Designing a helical minibinder against a Paenibacillus DinB family protein

A phenylalanine in a loop, flanked by prolines, is the landmark of this site on a DinB family protein from Paenibacillus. Beside it lies a helical surface that mixes hydrophobic side chains with histidines.

Target: MQQTEALLEAWLKQRAILEKLLLPIPDHHAGFAPWDGAMTVSELAQHIGASADMFIRLAKTGEGQIGMPPTIECASMKEVRRIVQEWTAKTTEMFKTLTAEDLKTVYHSPFPNLDGPRSKLVRLVIDHEIHHKGQLFVYARMLGVQELPFPL

Starting binder, 89 residues: YLERMLSLKASARRAADAVFEKYRRGEGTLPEINEEVKQAAIAHLSEAEEIKRRAASSSSAAEMDALEAVTTEIFFIFNDVYYKINRHQ

Folding the sequences together gives this model.
């Protein structure tokens, strides 16, 4: 209970920074990517949302693979922000259902770093958020955005 | 042990880049490419876990935390490539 609340708070802190970071990005830059083959702003933001939701659902259910939906093509940052907010709400609902017993229960993963207590999946979500949010800060700087939130 | 783990991360970067370039050149089917990513990830992550296991008896908590952090970076290298290959499927 206390551990699960602390993890939720830690994740929400990072998600709040992401949502603030997306605000000043000009509306027409949803498709910006810094080089050929890189994720666009839209793709990266949606990847963060969908991946977090998938890992939290695995931590709760412990069974099988849950597929991520395809990335939605977004013409505008207004649409990107809405999709991220929708992911935040959905993931928060599931995250709040996690118990201490869920975190101690084993998840059997073909990836050895994830095999073990489901708390590994929850910590991965937080690390993944920080990792990709950092990439988006660089994107925003490349786009000339001046007023960005503190990254941590 | 940290230098061994960082060397493994460099190997993971090279392996992931090689599979991504194979995908970009159209070499192989999508299922074959996805299986190559998965197997490369498992191989590198298995070695990372072995390094952590061997280090556990002789390393400080801070050293173990650093090894865990680099293991997570290795996982993200392959996860990023997998997403880039499959994001429009």
């Amino acid at each position: 209970m206390q551990q699960t609340e602390a993890l939720l708070e830690a994740w929400l802190k990072q998600r709040a920074i992401l949502e603030k970071l997306l605000l000043p990005i000009p509306d027409h830059h949803a498709g910006f990517a810094p080089w050929d083959g890189a994720m666009t702003v839209s793709e990266l933001a949606q990847h963060i949302g969908a991946s977090a939701d998938m890992f939290i659902r695995l931590a709760k259910t412990g069974e099988g693979q849950i597929g991520m939906p395809p990335t939605i093509e977004c013409a505008s940052m207004k649409e990107v922000r809405r999709i991220v907010q929708e992911w935040t709400a959905k993931t928060t609902e599931m995250f709040k259902t996690l118990t201490a017993e869920d975190l101690k229960t084993v998840y059997h993963s073909p990836f050895p770093n994830l095999d073990g207590p489901r708390s590994k999946l929850v910590r991965l979500v937080i690390d993944h958020e920080i990792h990709h949010k950092g990439q988006l800060f660089v994107y925003a700087r490349m786009l000339g955005v001046q007023e960005l939130p503190f990254p941590l | 042990y940290l230098e061994r783990m960082l060397s493994l991360k460099a190997s993971a970067r090279r392996a992931a880049d090689a599979v991504f370039e194979k995908y970009r050149r159209g070499e192989g089917t999508l299922p074959e490419i996805n299986e190559e990513v998965k197997q490369a990830a498992i191989a590198h992550l298995s070695e990372a876990e072995e390094i952590k296991r061997r280090a556990a008896s002789s390393s400080s908590a801070a050293e173990m935390d650093a090894l865990e952090a680099v293991t997570t970076e290795i996982f993200f290298i392959f996860n990023d490539v997998y997403y880039k290959i499959n994001r429009h499927q």

That phenylalanine is target F111, and binder helix 2 initially meets it with K38, A41, I42 and L45, while helix 3 runs across the histidine-rich surface. Every structure and binding outcome here is a computed prediction, not a measurement. Each trial modifies the best design so far, called the template, and is compared with it.

1. S7R scores about level with the template. Binder position 7, in helix 1, makes no lasting contact with the target as either serine or arginine, so the added charge has no evident partner. S7 stays.

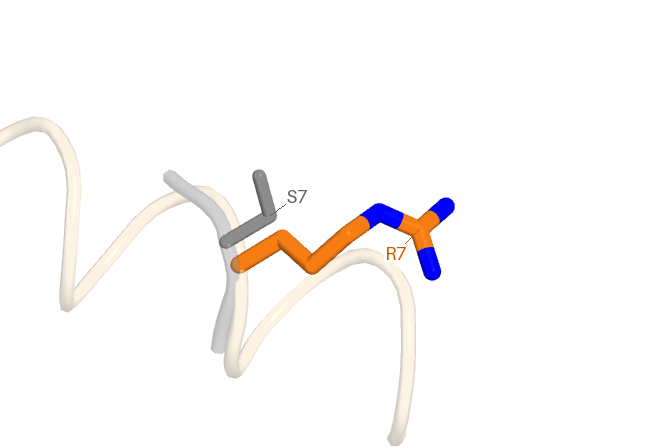
S7R, with the old side chain in gray and the new in orange; target residues, blue in the close-ups, are too distant to be drawn here. In every panel, a dashed line is a polar contact in that particular model; the description keeps to bonds found in a majority of the models.

2. E49D scores far below the template. In binder helix 2, E49 rests against target P112 and N113, whereas the aspartate variant cannot be placed on the target reliably. Aspartate keeps the charge but is one methylene shorter, which suggests that reach or shape matters here. E49 is retained.

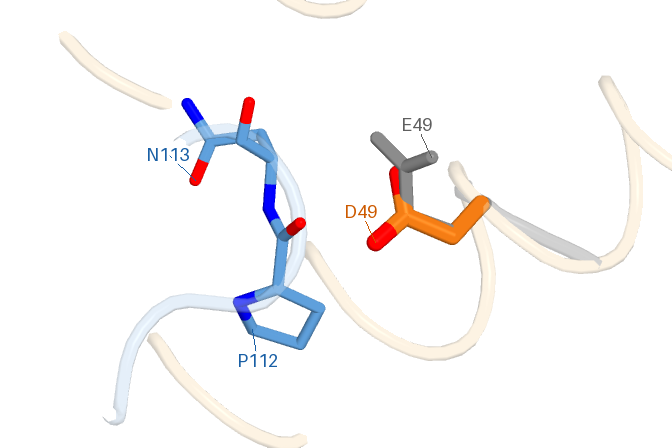
E49D, overlaid on the template's pose, with target P112 and N113.

3. Together, S46V and T72A score below the template. In binder helix 2, valine settles against target P112, which serine only grazes. In helix 3, position 72 skims target L124 and D127 before and after. Binder D80 also gains contact with target M39 and a hydrogen bond to H47. These gains do not explain the decline, and neither substitution can be blamed alone. Both are dropped.

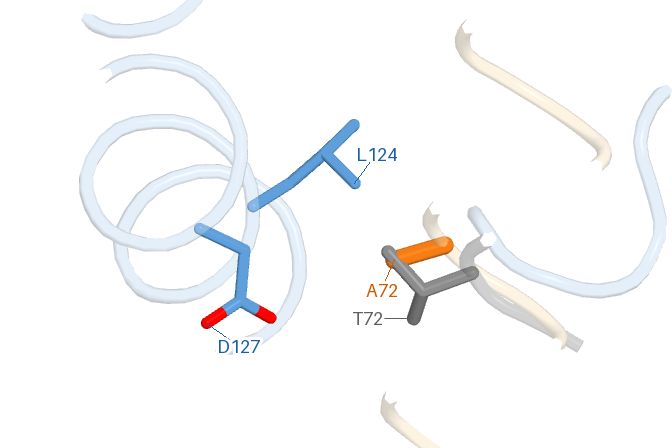
T72A beside target L124 and D127.

4. With I42R, the design scores below the template. The helix 2 isoleucine lies against target F111, but arginine only brushes P110 and P112, and binder K38 loses its own contact with F111. A branched hydrocarbon probably covers that ring better than a long, charged side chain does, and I42 stays.

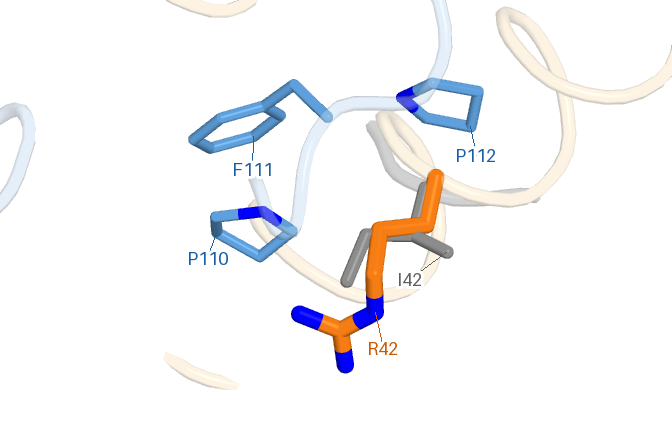
I42R with target P110, F111 and P112.

5. F76Y scores far below the template and is discarded. From binder helix 3, F76 nestles among target L124, D127, H128 and H131; the tyrosine variant has no dependable binding arrangement in the prediction. The only addition is a hydroxyl, so a plausible reading is that the ring tip has no spare room, or that burying a polar group there is costly.

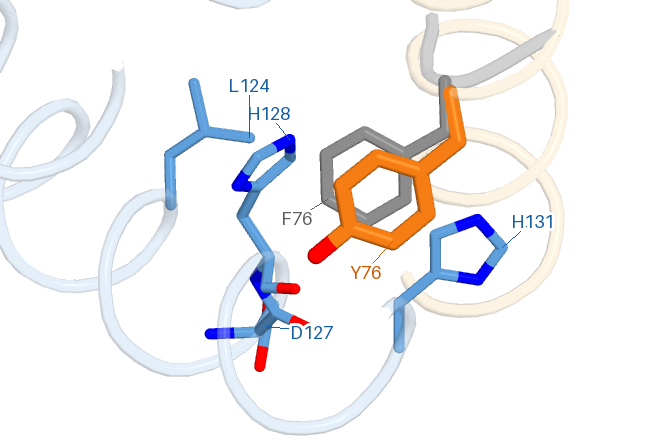
F76Y, overlaid on the template's pose, among target L124, D127, H128 and H131.

6. Y83F scores roughly even with the template. This helix 3 tyrosine contacts target M39 and H47 and hydrogen bonds to T71 and the backbone of E43. Phenylalanine gives up those bonds but lies against M39, E43, H47, M68 and T71. Either the hydroxyl adds little or the packing compensates for it. Y83 remains.

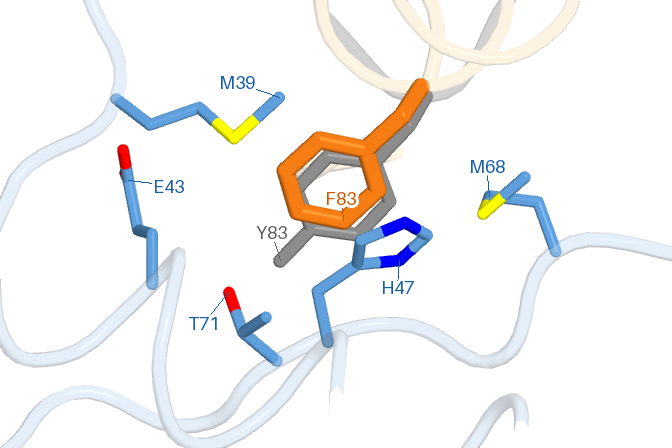
Y83F with target M39, E43, H47, M68 and T71.

7. The E49W variant scores far below the template. Glutamate's contact with target P112 and N113 gives way to a complex too uncertain to interpret. Since both a shorter acid and a bulky aromatic fare badly, this helix 2 position seems to need a fairly specific fit. E49 is kept.

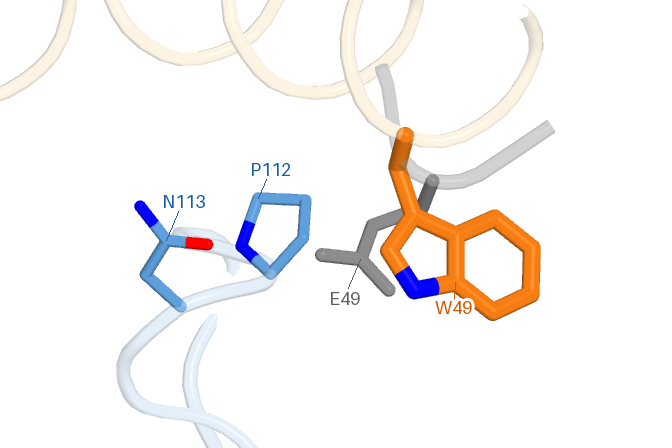
E49W next to target P112 and N113.

8. The pair R24M and F75I scores far below the template. Binder R24, in helix 1, forms a salt bridge with target D36, and F75, in helix 3, sits among target F55, F111, N113, L114 and L124. The variant has no trustworthy placement. Methionine cannot form that bridge, and isoleucine may underfill the largely hydrophobic pocket, but the two effects cannot be separated. Neither substitution is kept.

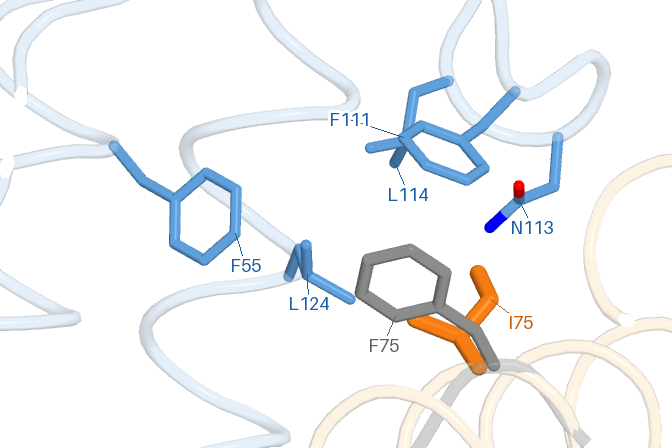
F75I, overlaid on the template's pose, with target F55, F111, N113, L114 and L124.

9. Combined, S46A and K84L score above the template, and both are carried forward. Binder position 46 still only grazes target P112, as position 84 in helix 3 does G37 and M39, so the contacts offer little explanation. Alanine favors helices more than serine does, and leucine may suit a methionine neighbor better than lysine, but neither can be credited alone.

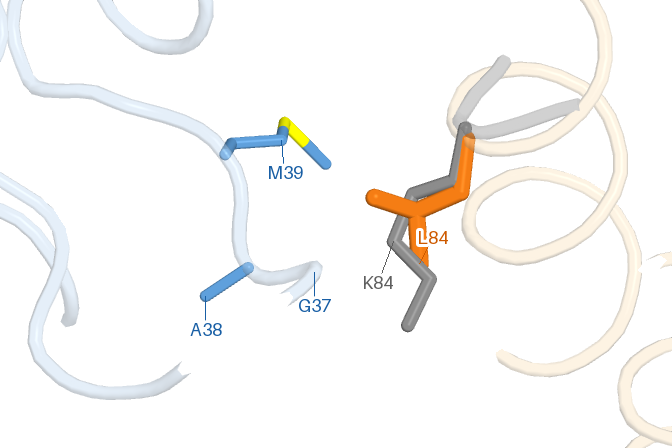
K84L near target G37, A38 and M39.

10. N79H scores above the template. In binder helix 3, asparagine hardly reaches target H47 and H128, while histidine presses against H47, F55 and H128 and hydrogen bonds to S51. The ring appears to fill the space while offering a polar partner. Binder I42 loses a contact it has by now with target P110, and binder H88 its hydrogen bond to target E43. H79 joins the template.

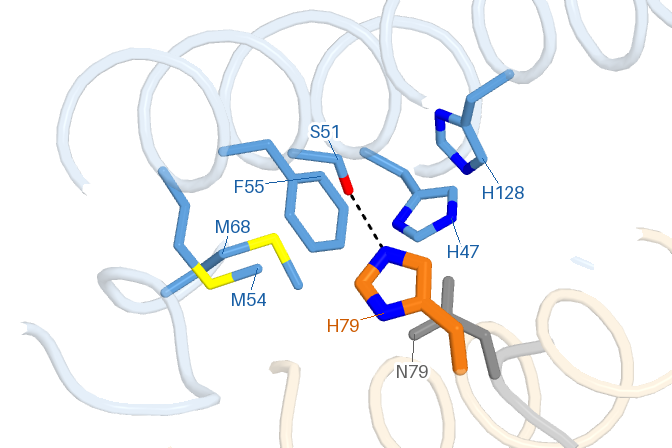
N79H among target H47, S51, M54, F55, M68 and H128.

11. Y83R scores on a par with the template. Arginine keeps contact with target M39 and H47, adds M68, and trades tyrosine's hydrogen bonds for one to H47. Elsewhere, binder I42 and T72 gain packing with target P110 and D127 respectively, and H79 gains a hydrogen bond to target H47. Against that, binder R24 loses its salt bridge, and A41 and L45 come away from target F111. Gains and losses may cancel, and Y83 stays.

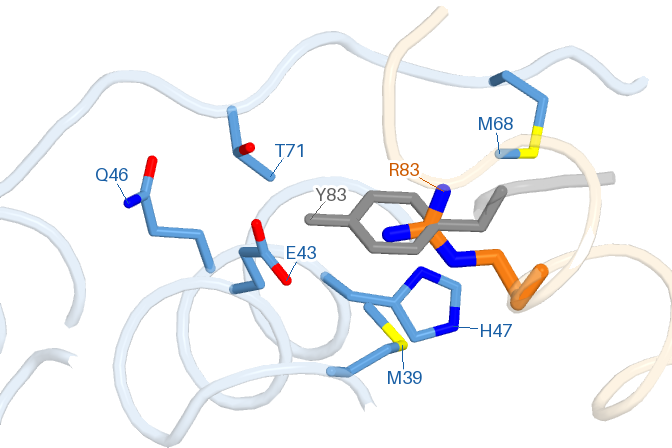
Y83R with target M39, E43, Q46, H47, M68 and T71.

12. Y82E scores much the same as the template. Although it is in binder helix 3, position 82 has no persistent target contact with either side chain. That probably explains why so large a chemical change matters so little. It is not adopted.

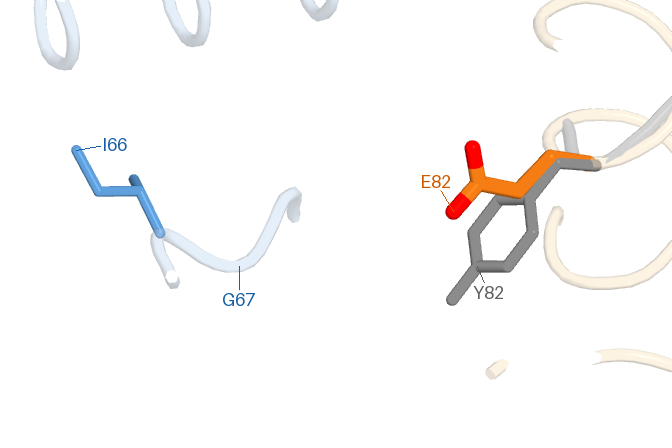
Y82E with target I66 and G67.

13. After H79L, the design scores below the template. Leucine still meets target F55 and H128 but loses the H47 contact and the hydrogen bond to S51. The binder's I42 and H88 contacts lost in trial 10 return without making up the difference. Hydrophobic bulk alone seems a poorer match for this partly polar pocket, and H79 is retained.

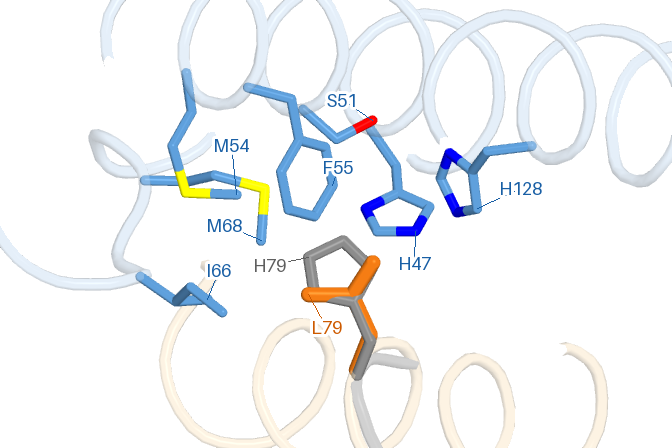
H79L among target H47, S51, M54, F55, I66, M68 and H128.

14. T72Y scores below the template. Threonine just skims target L124 and D127, whereas tyrosine leans on L124, and binder F75 loses contact with target N113. The large ring may disturb the seating of F75, one helical turn away. T72 stays.

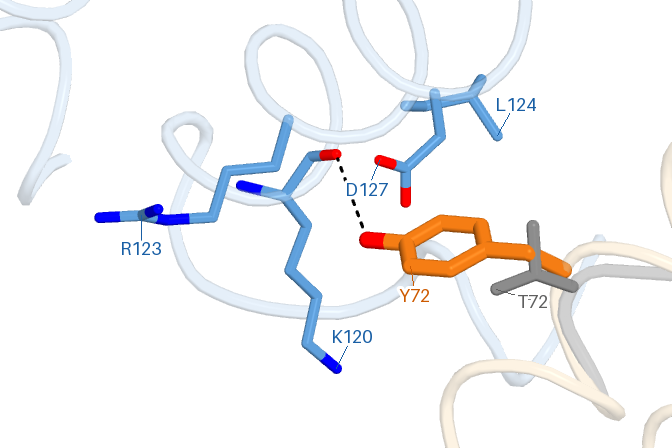
T72Y with target K120, R123, L124 and D127.

15. The E73L variant scores above the template and replaces it. In binder helix 3, glutamate has no stable target contact, and leucine only brushes target H131, while binder K38 slips off target F111. These contacts hardly account for the gain. Removing a negative charge at the interface rim or stabilizing the helix might help, but both are conjecture.

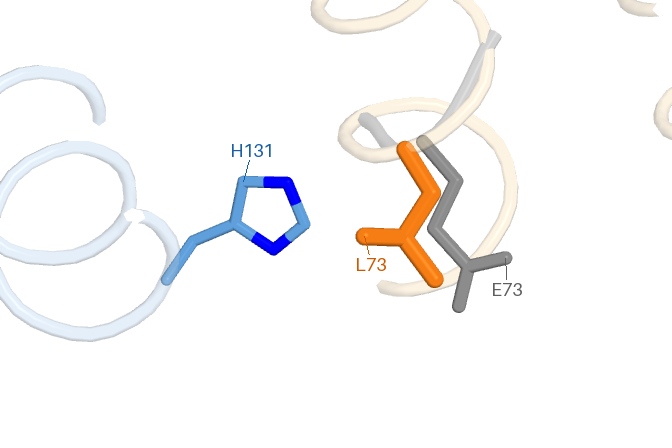
E73L beside target H131.

16. A46F scores about level with the template. Phenylalanine lies against target P112, which alanine scarcely reaches, and binder K38 and L45 gain contacts with target F111 and P112 respectively. Meanwhile, binder E49 loses target N113 and binder F75 loses target F111. The extra bulk seems to redistribute packing without improving it, and A46 remains.

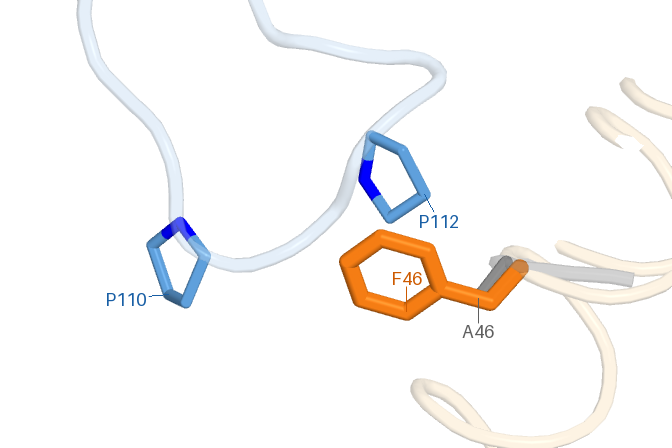
A46F with target P110 and P112.

The best design overall comes from trial 15 and carries S46A, E73L, N79H and K84L. It scores far above the starting binder, and its interface is predicted with confidence.

Final binder: YLERMLSLKASARRAADAVFEKYRRGEGTLPEINEEVKQAAIAHLAEAEEIKRRAASSSSAAEMDALEAVTTLIFFIFHDVYYLINRHQ

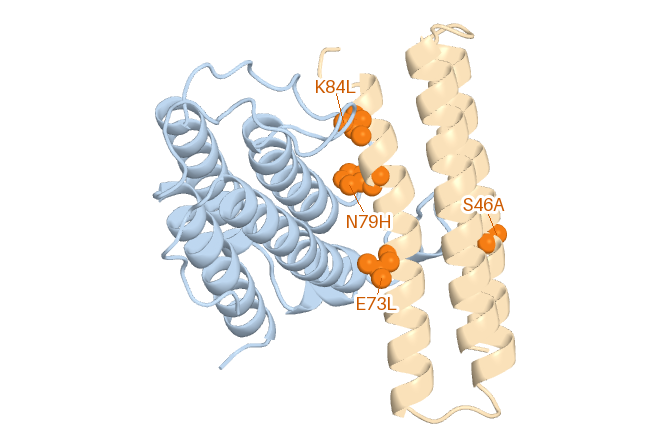
The final complex, with the target in pale blue, the binder in pale orange and the side chains that differ from the start as orange spheres.

The predictions favor a binder whose helix 3 presents a cluster of rings. F75 occupies the pocket around target F55, F111 and L124, although its only substitution comes paired with loss of the R24 salt bridge to target D36. Position 76 favors phenylalanine without an added hydroxyl. Position 79 does best with histidine, which both packs and hydrogen bonds to target S51. Further along in the final model, binder D80 hydrogen bonds to target H47 and H132, L84 rests on target M39, and R87 pairs with target E43, though none of these is tested alone. Position 83 accepts tyrosine, phenylalanine or arginine, all large enough to lie across target M39 and H47.

On helix 2, the favored design covers target F111 with nonpolar A41, I42 and L45, and sets a glutamate at 49 against target P112 and N113. At the rim, the predictions prefer leucine at 73, and alanine at 46 together with leucine at 84. They argue against arginine at 42, aspartate or tryptophan at 49, tyrosine at 72 or 76, leucine in place of H79, and giving up R24 and F75 together.